Nanobody substitutions against a Hydra splicing factor

The target was splicing factor, arginine/serine-rich 19-like, from Hydra vulgaris.

Target sequence, possibly a single domain: MKERSENMGSSKPKSTDYLMRRAKVEEQMKRVLKVYFKNREITKEEYKNILKKAVPQVTLSDSPIIPAKIQSLMTKFVRKCKGQRLREDKKSTKTATKTATKTKKEFAEQQR

Starting nanobody, numbered sequentially along the chain: EVQLVESGGGLVQAGGSLRLSCVASGITISDDVLAWYRQPPGNERDWVATIFDDITFYADSVKGRFTVSRDNAKNTLYLQMNSLEPEDTATYYCWDIMRDIWGQGTLVTVSS

The predicted pose of the binder on its target:
């Protein structure tokens, strides 16, 4: 359900303290994710999606912002994205075994 | 078929306890980022708790009263709810954040 995932927490008024905390959390998450992006371990779309899903999990908590926990969370998301992409690539490759590489590109786009 | 199914909801008096379960089928959740959300009657979904690996986060309103956990052998996420208050009345949902899969919900009613 696309609407449910996109609207987590967005329907409530946002305070100045919330917005400042969110910016700090986002900055720390981006710091970790930029390394993975530069190393080509995640795509630009995966980078954006990870932030969308992860930022609320730390921002809405009253816990201190702990860099080691942010790094663990980012690493978890990155590993999941890589595993999902690998499985999707295997499906596309297996389907295209007879018809060569020409159809592989189309299957990848279809599975987005 | 991939499903998350919540159970354990019911009617309980204020001060009581309940344990909610979320059983996953068609996927293995042991390596995932998992959350509980709740929707009070006539209100929007509110975040309750998140768990990944041994790391947990709690909303301020439930901290100290609720405990999120999981049993990897049973492929099940739990929410132990103690010292329940009428304000805890809601439909409780589990969410596999990285897969974007929600359960159907289980109703908890706390009477005064």
């Amino acid at each position: 359900m696309k609407e449910r995932s996109e609207n987590m927490g967005s329907s409530k008024p946002k305070s100045t303290d919330y917005l400042m905390r969110r910016a700090k959390v986002e900055e720390q998450m981006k710091r970790v994710l930029k390394v993975y992006f530069k190393n080509r371990e995640i795509t630009k779309e995966e980078y954006k999606n990870i932030l969308k899903k992860a930022v609320p999990q730390v921002t809405l908590s009253d816990s201190p912002i702990i860099p080691a926990k942010i790094q663990s969370l980012m690493t978890k998301f990155v590993r999941k994205c890589k595993g999902q992409r690998l499985r999707e690539d295997k499906k596309s490759t297996k389907t295209a075994t007879k018809t060569a590489t020409k159809t592989k590109k189309e299957f990848a786009e279809q599975q987005r | 078929e991939v499903q998350l199914v919540e159970s354990g909801g019911g009617l309980v008096q204020a001060g009581g306890s309940l344990r909610l379960s979320c059983v996953a089928s068609g996927i293995t959740i042991s390596d995932d980022v998992l959350a509980w959300y709740r929707q009070p009657p006539g209100n929007e979904r509110d975040w309750v708790a998140t768990i990944f690996d041994d790391i947990t986060f709690y909303a301020d309103s439930v901290k100290g009263r609720f405990t999120v956990s999981r049993d990897n052998a049973k492929n099940t996420l739990y929410l132990q709810m103690n010292s329940l208050e009428p304000e805890d009345t809601a439909t409780y949902y589990c969410w596999d954040i990285m897969r974007d899969i929600w359960g159907q919900g289980t109703l908890v009613t706390v009477s005064s």

All structures and binding outcomes here are computed predictions, with no affinity measurements behind them.

The first candidate was M98L+R99N, in the nanobody's CDR3. M98 lay against target K76, F77 and K80, while R99 sat near the like charges of target K80 and R87. The pair was predicted to stabilize the complex and became the running best. L98 kept methionine's partners and N99 hydrogen-bonded to K80. Relief of charge repulsion plausibly helped, though neither substitution was tried alone.

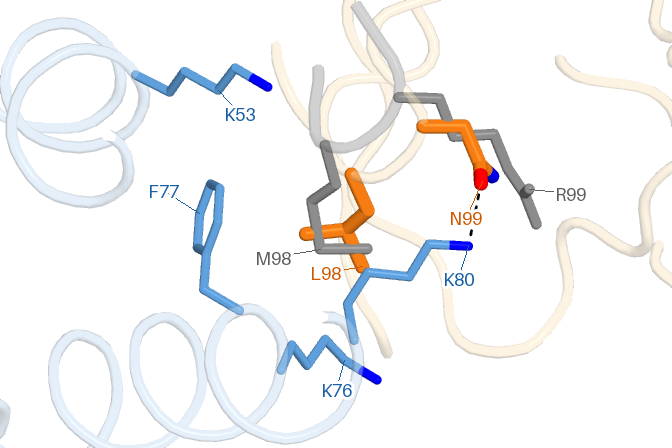
M98L+R99N beside target K53, K76, F77 and K80, with old side chains gray, new ones orange and target residues blue. Dashes in these pictures mark polar contacts in a single prediction; the text follows the consensus of the predictions, so the two can differ.

Next came F52I+D54E in CDR2. F52 rested on target S72, L73 and K76, and D54 had no lasting contact. The prediction was a severe destabilization, with no reliable binding arrangement. Losing the ring may have removed an anchor, but there were no new contacts to interpret.

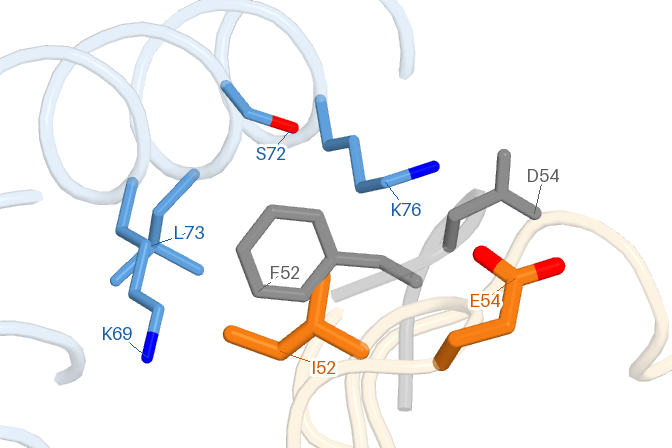
F52I+D54E with target K69, S72, L73 and K76.

F52L+I55L+L98W changed that ring again, along with I55, which touched target K69, and L98, which lay on target K76, F77 and K80. This was predicted to destabilize the complex greatly. The nanobody shifted, with L52 on target L73 and F77, L55 still at K69, and W98 reaching I50, K53, C81 and Q84. Nanobody D31 and V33 lost K76, so the added reach may have cost the existing fit.

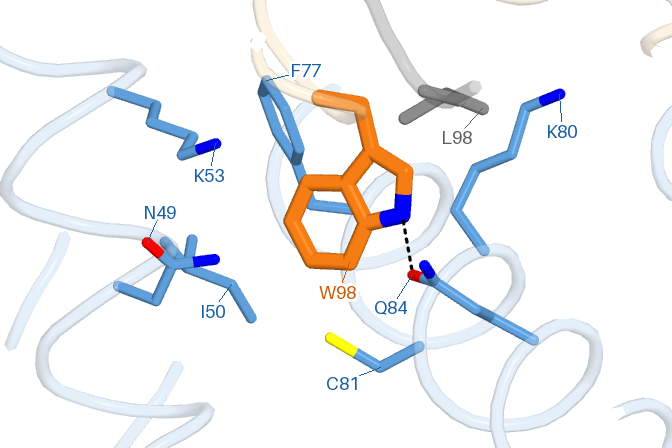
L98W among target I50, K53, F77, K80, C81 and Q84.

V33I+F52I enlarged a CDR1 valine that touched target L73 and K76, and replaced the ring beside the same residues. A large destabilization was predicted. In a shifted pose, both isoleucines reached target F77 and K80, and nanobody D53 paired with K80. Nanobody D31 lost its backbone hydrogen bond to K76 and I55 left K69, losses the new packing apparently did not repay.

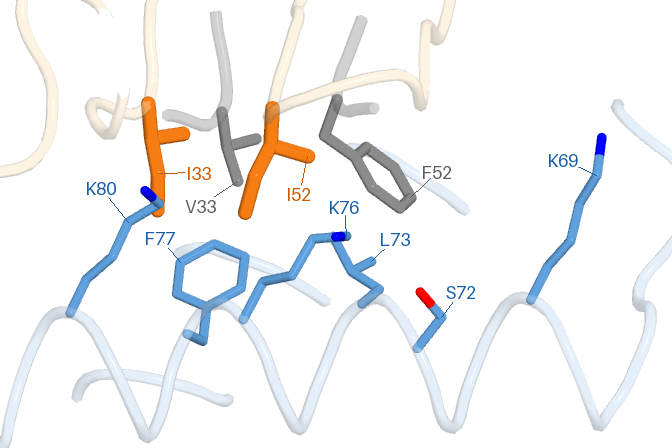
V33I+F52I with target L73, K76, F77 and K80.

F52I+I97V combined removal of the ring with trimming I97, which lay against target K53, Q57 and F77. The modelled complex was much less stable. I52 retained only L73, V97 retained only Q57, and nanobody V33 lost K76. The smaller side chains probably left the interface underpacked.

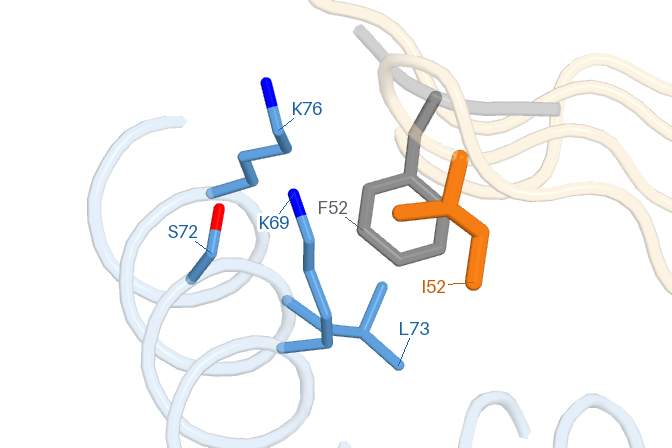
F52I near target K69, S72, L73 and K76.

D32E+V33I+F52I revisited the pair beside target L73 and K76, adding a longer acid at D32, which only grazed K76. This candidate was predicted to stabilize the complex and became the running best, retaining M98L+R99N. The pose shifted and both isoleucines settled on target F77 and K80. Nanobody E32 and D31 formed salt bridges with target R87, and the S30 backbone bonded to K80.

D32E was the only difference from V33I+F52I, so it accounted for the reversal in that setting. Glutamate's extra methylene probably let CDR1 reach R87 and secure the shifted arrangement.

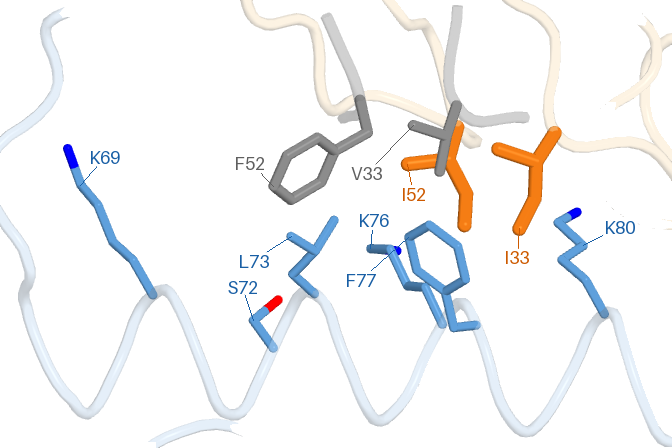
V33I+F52I beside target L73, K76, F77 and K80.

E32Q+L98F+D100Q neutralized the acid paired with target R87 and another that skimmed target K53. It also enlarged L98, which now touched target K80 and C81 and bonded to Q84 through its backbone. Predicted stability fell sharply. Q32 hydrogen-bonded to K80, F98 added packing on F77, and Q100 leaned on K53. Neither Q32 nor nanobody D31 held R87, a likely source of the loss.

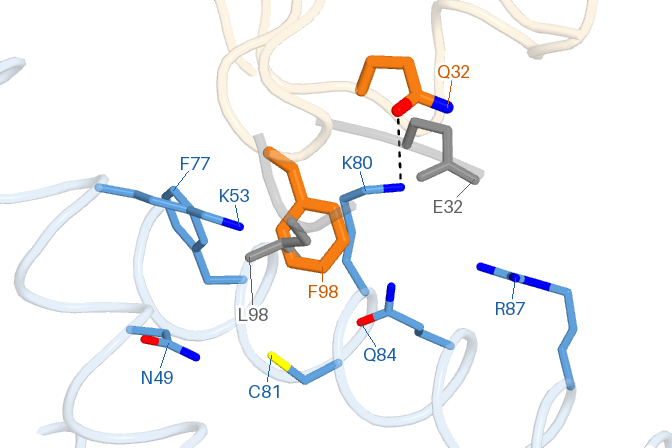
E32Q and L98F with target K53, F77, K80, C81, Q84 and R87.

S30E+I52F replaced the serine whose backbone bonded to target K80 and the isoleucine on target K76, F77 and K80. It was predicted to destabilize the complex heavily. E30 merely brushed K76, F52 returned to target S72, L73 and K76, and nanobody D31 and E32 left R87 for the lysines. The ring may have drawn the nanobody back toward its earlier position.

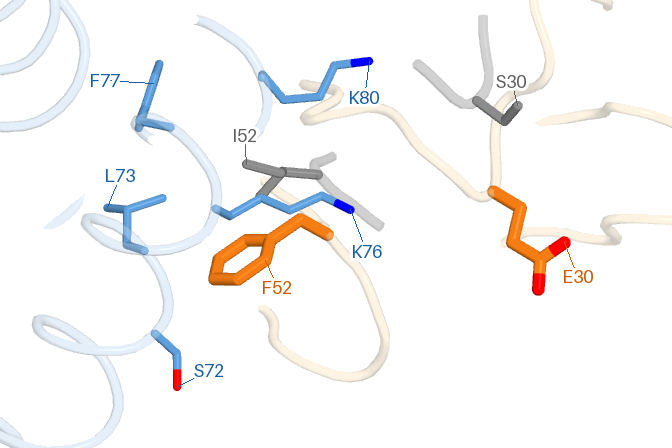
S30E+I52F near target S72, L73, K76, F77 and K80.

In D53Q+A59I+D100E, the original D53 bridged target K76 and K80, while A59 and D100 only grazed target L60 and K53, respectively. The calculation pointed to a far less stable complex. Q53 hydrogen-bonded to K76, I59 added little, and E100 gained a salt bridge to K53. Nanobody D31 also lost R87. Giving up the acid between the two lysines probably outweighed the new bridge.

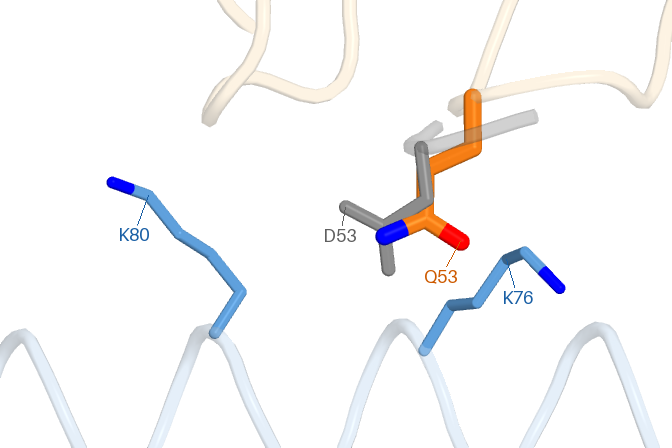
D53Q beside target K76 and K80.

I97V+N99D altered two CDR3 residues: I97 held target K53 through packing and a backbone hydrogen bond, and N99 bonded to target Q84. Predicted stability was essentially unchanged, and the running best stayed. V97 and D99 preserved those interactions, which suggests that neither isoleucine's extra carbon nor asparagine's amide was essential here.

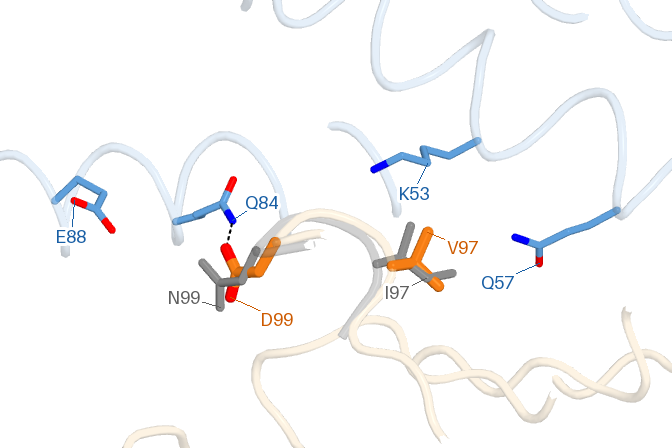
I97V+N99D with target K53, Q57, Q84 and E88.

I52F+I97V+N99D repeated those substitutions by target K53 and Q84 and also replaced the isoleucine on target K76, F77 and K80. This was predicted to destabilize the complex substantially. V97 and D99 kept their bonds, but F52 moved to target S72, L73 and K76, the pose shifted, and nanobody D31 lost R87. Comparison with I97V+N99D isolated I52F as the cause. The ring that seemed to suit the earlier pose apparently conflicted with this one.

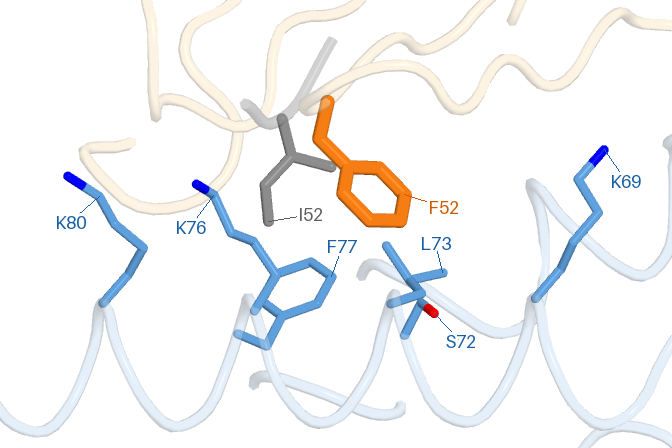
I52F near target S72, L73, K76, F77 and K80.

D54E+L98M lengthened an acid now paired with target K76 and restored methionine in place of the leucine on target K80 and C81. The complex was predicted to be destabilized. E54 kept the salt bridge, while M98 left K80 and spread toward target K53 and F77. Nanobody W95 lost K53 and W47 lost target Q57, so disturbed packing is a possible explanation.

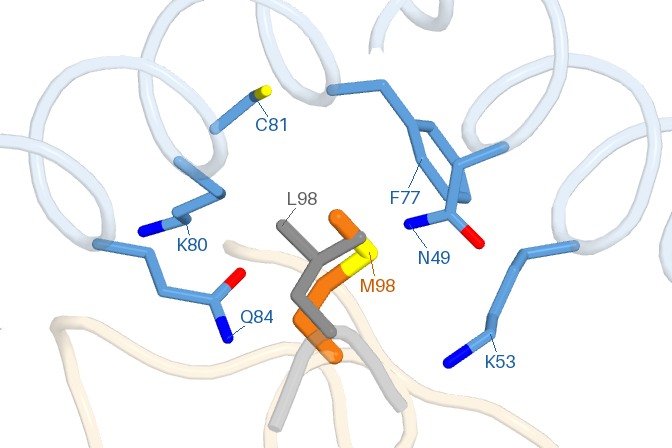
L98M with target K53, F77, K80, C81 and Q84.

I52V+F57W shrank the side chain on target K76, F77 and K80 and enlarged the CDR2 ring on target Q57 and L73. Modelled stability dropped. V52 lost F77, while W57 extended to target V58, S61 and F77. The broader ring perhaps could not replace isoleucine's fit against F77.

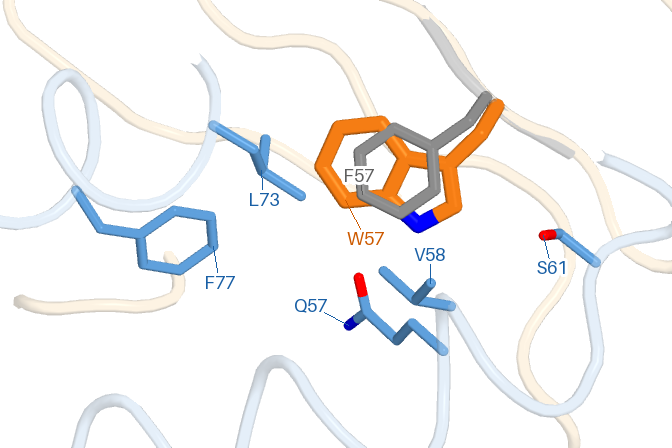
F57W against target Q57, V58, S61, L73 and F77.

F57Y+D100E added a hydroxyl to the ring by target Q57 and L73 and lengthened the acid that skimmed target K53. It was predicted to leave stability about the same, and was not carried forward. Y57 touched target V58, S61 and L73. E100 formed a salt bridge with K53 as nanobody W95 lost that lysine, possibly an even trade.

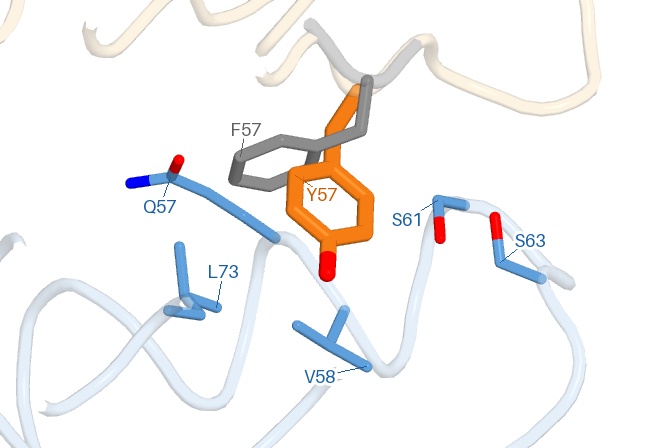
F57Y with target Q57, V58, S61 and L73.

D53N+A59F removed the charge bridging target K76 and K80 and enlarged the alanine at the edge of target L60. Destabilization was predicted. F59 made proper contact with L60, but N53 offered a hydrogen bond to K80 in place of the salt bridges, and nanobody D54 lost its pairing with K76. Together with the D53Q candidate, this suggested that an amide poorly replaces the acid.

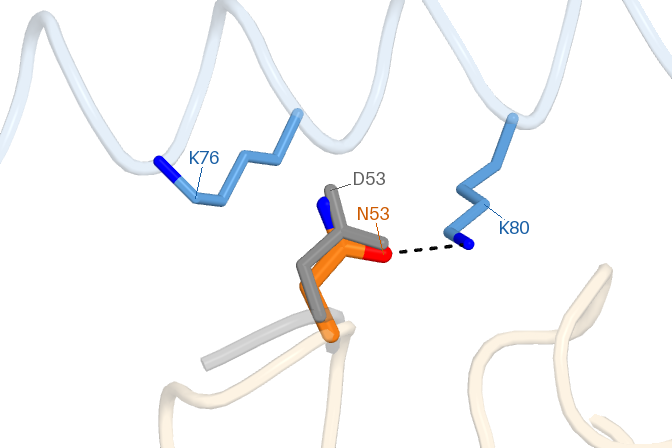
D53N beside target K76 and K80.

D31P+Y58L replaced a CDR1 partner of target R87 and a CDR2 tyrosine that lightly touched target S61 and D62. The pair was predicted to destabilize the complex severely, and no dependable pose emerged. Proline removes the charge and restricts the backbone, either of which could upset CDR1, though Y58L may have contributed.

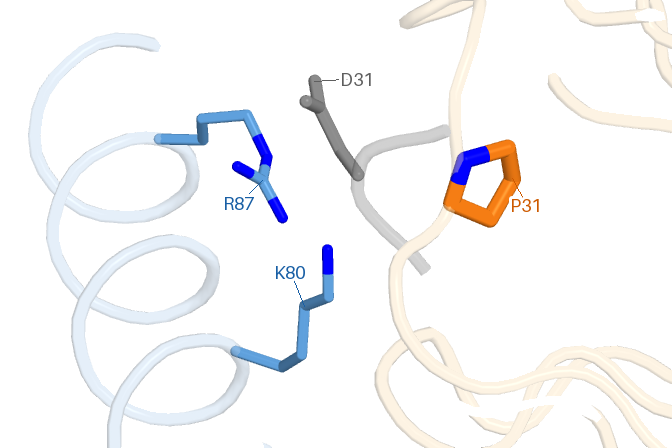
D31P, overlaid on the earlier design's pose, with target K80 and R87.

T50S+D54W changed the CDR2 threonine hydrogen-bonded to target Q57 and the acid paired with target K76. Predicted stability plunged, leaving the nanobody's placement uncertain. Serine keeps a hydroxyl, whereas tryptophan brings bulk and cannot form a salt bridge, so D54W seems the likelier cause.

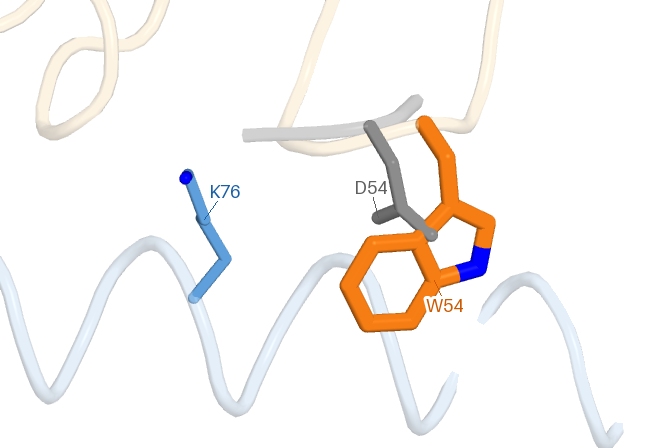
D54W beside target K76.

D31A+I33N+D100E changed an acid on target R87, the isoleucine on target F77 and K80, and the acid near target K53. Here the prediction was a major destabilization, without a trustworthy docked structure. D100E had been tolerated alongside F57Y, so losing both a charge and a hydrophobic side chain from CDR1 was the more probable reason.

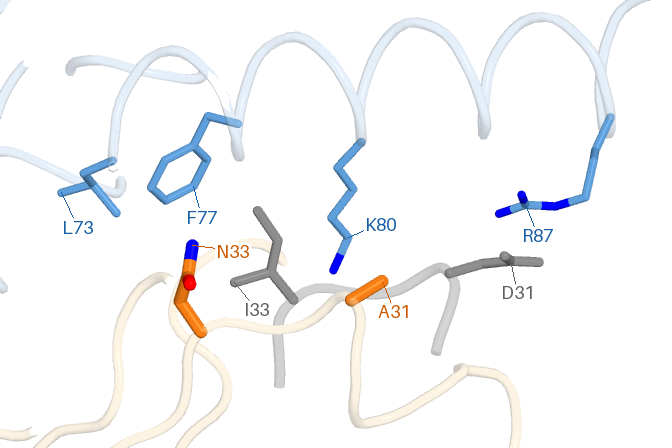
D31A and I33N with target L73, F77, K80 and R87.

D54E+F57L lengthened the acid on target K76 and replaced the ring on target Q57 and L73. It was predicted to stabilize the complex and became the running best. E54 kept its salt bridge, and L57 touched only L73. The contacts do not explain the gain, and D54E had also appeared in destabilized candidates, so neither substitution can be credited alone.

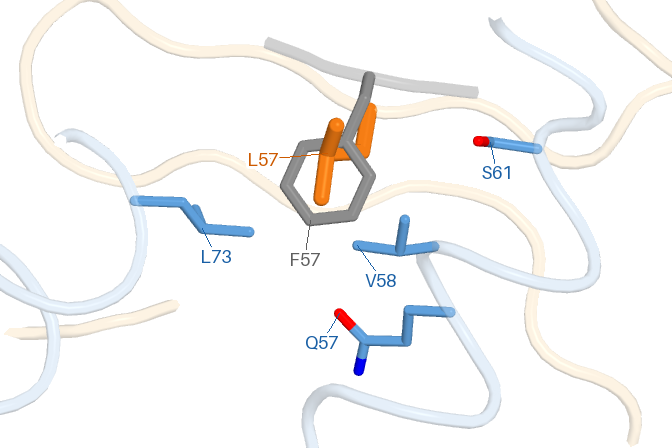
F57L near target Q57, V58, S61 and L73.

That candidate was the best overall, carrying D32E+V33I+F52I+D54E+F57L+M98L+R99N. Its modelled interface was confident, and its predicted stability was far above that of the start.

Final nanobody: EVQLVESGGGLVQAGGSLRLSCVASGITISDEILAWYRQPPGNERDWVATIIDEITLYADSVKGRFTVSRDNAKNTLYLQMNSLEPEDTATYYCWDILNDIWGQGTLVTVSS

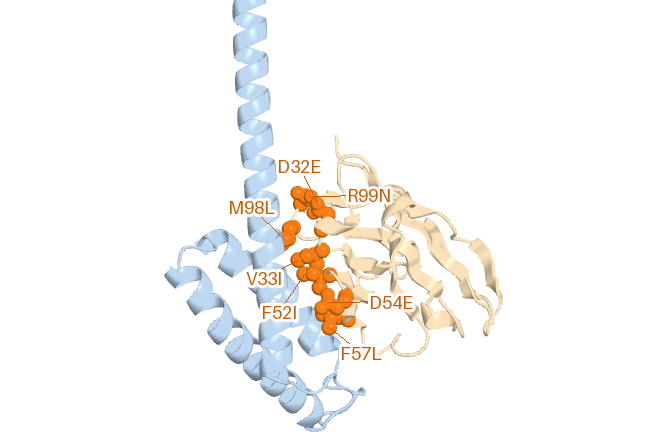
The final complex, with the target pale blue, the nanobody pale orange and side chains that differ from the start shown as orange spheres.

The predictions favor a binder that meets this target's basic helical face with well-placed acids: nanobody D31 and E32 for target R87, D53 for K76 and K80, and an acid at 54 for K76. Alongside these they favor compact hydrophobic side chains, with isoleucines at nanobody positions 33 and 52 on target F77 and K80, leucine at 57 on L73, and leucine at 98 on K80 and C81. The isoleucines paid off only once E32 was present.

Supporting contacts came from nanobody W47 and T50 at target Q57, W95 and I97 at target K53, and a small polar residue at 99 bonded to target Q84. The predictions argue against neutralizing the acids facing target K76, K80 and R87, or restoring phenylalanine at nanobody position 52 once CDR1 holds R87. More tentatively, they disfavor arginine at 99 and aromatic bulk at 54 or 98. Extra contacts from larger side chains were no guarantee of higher predicted stability.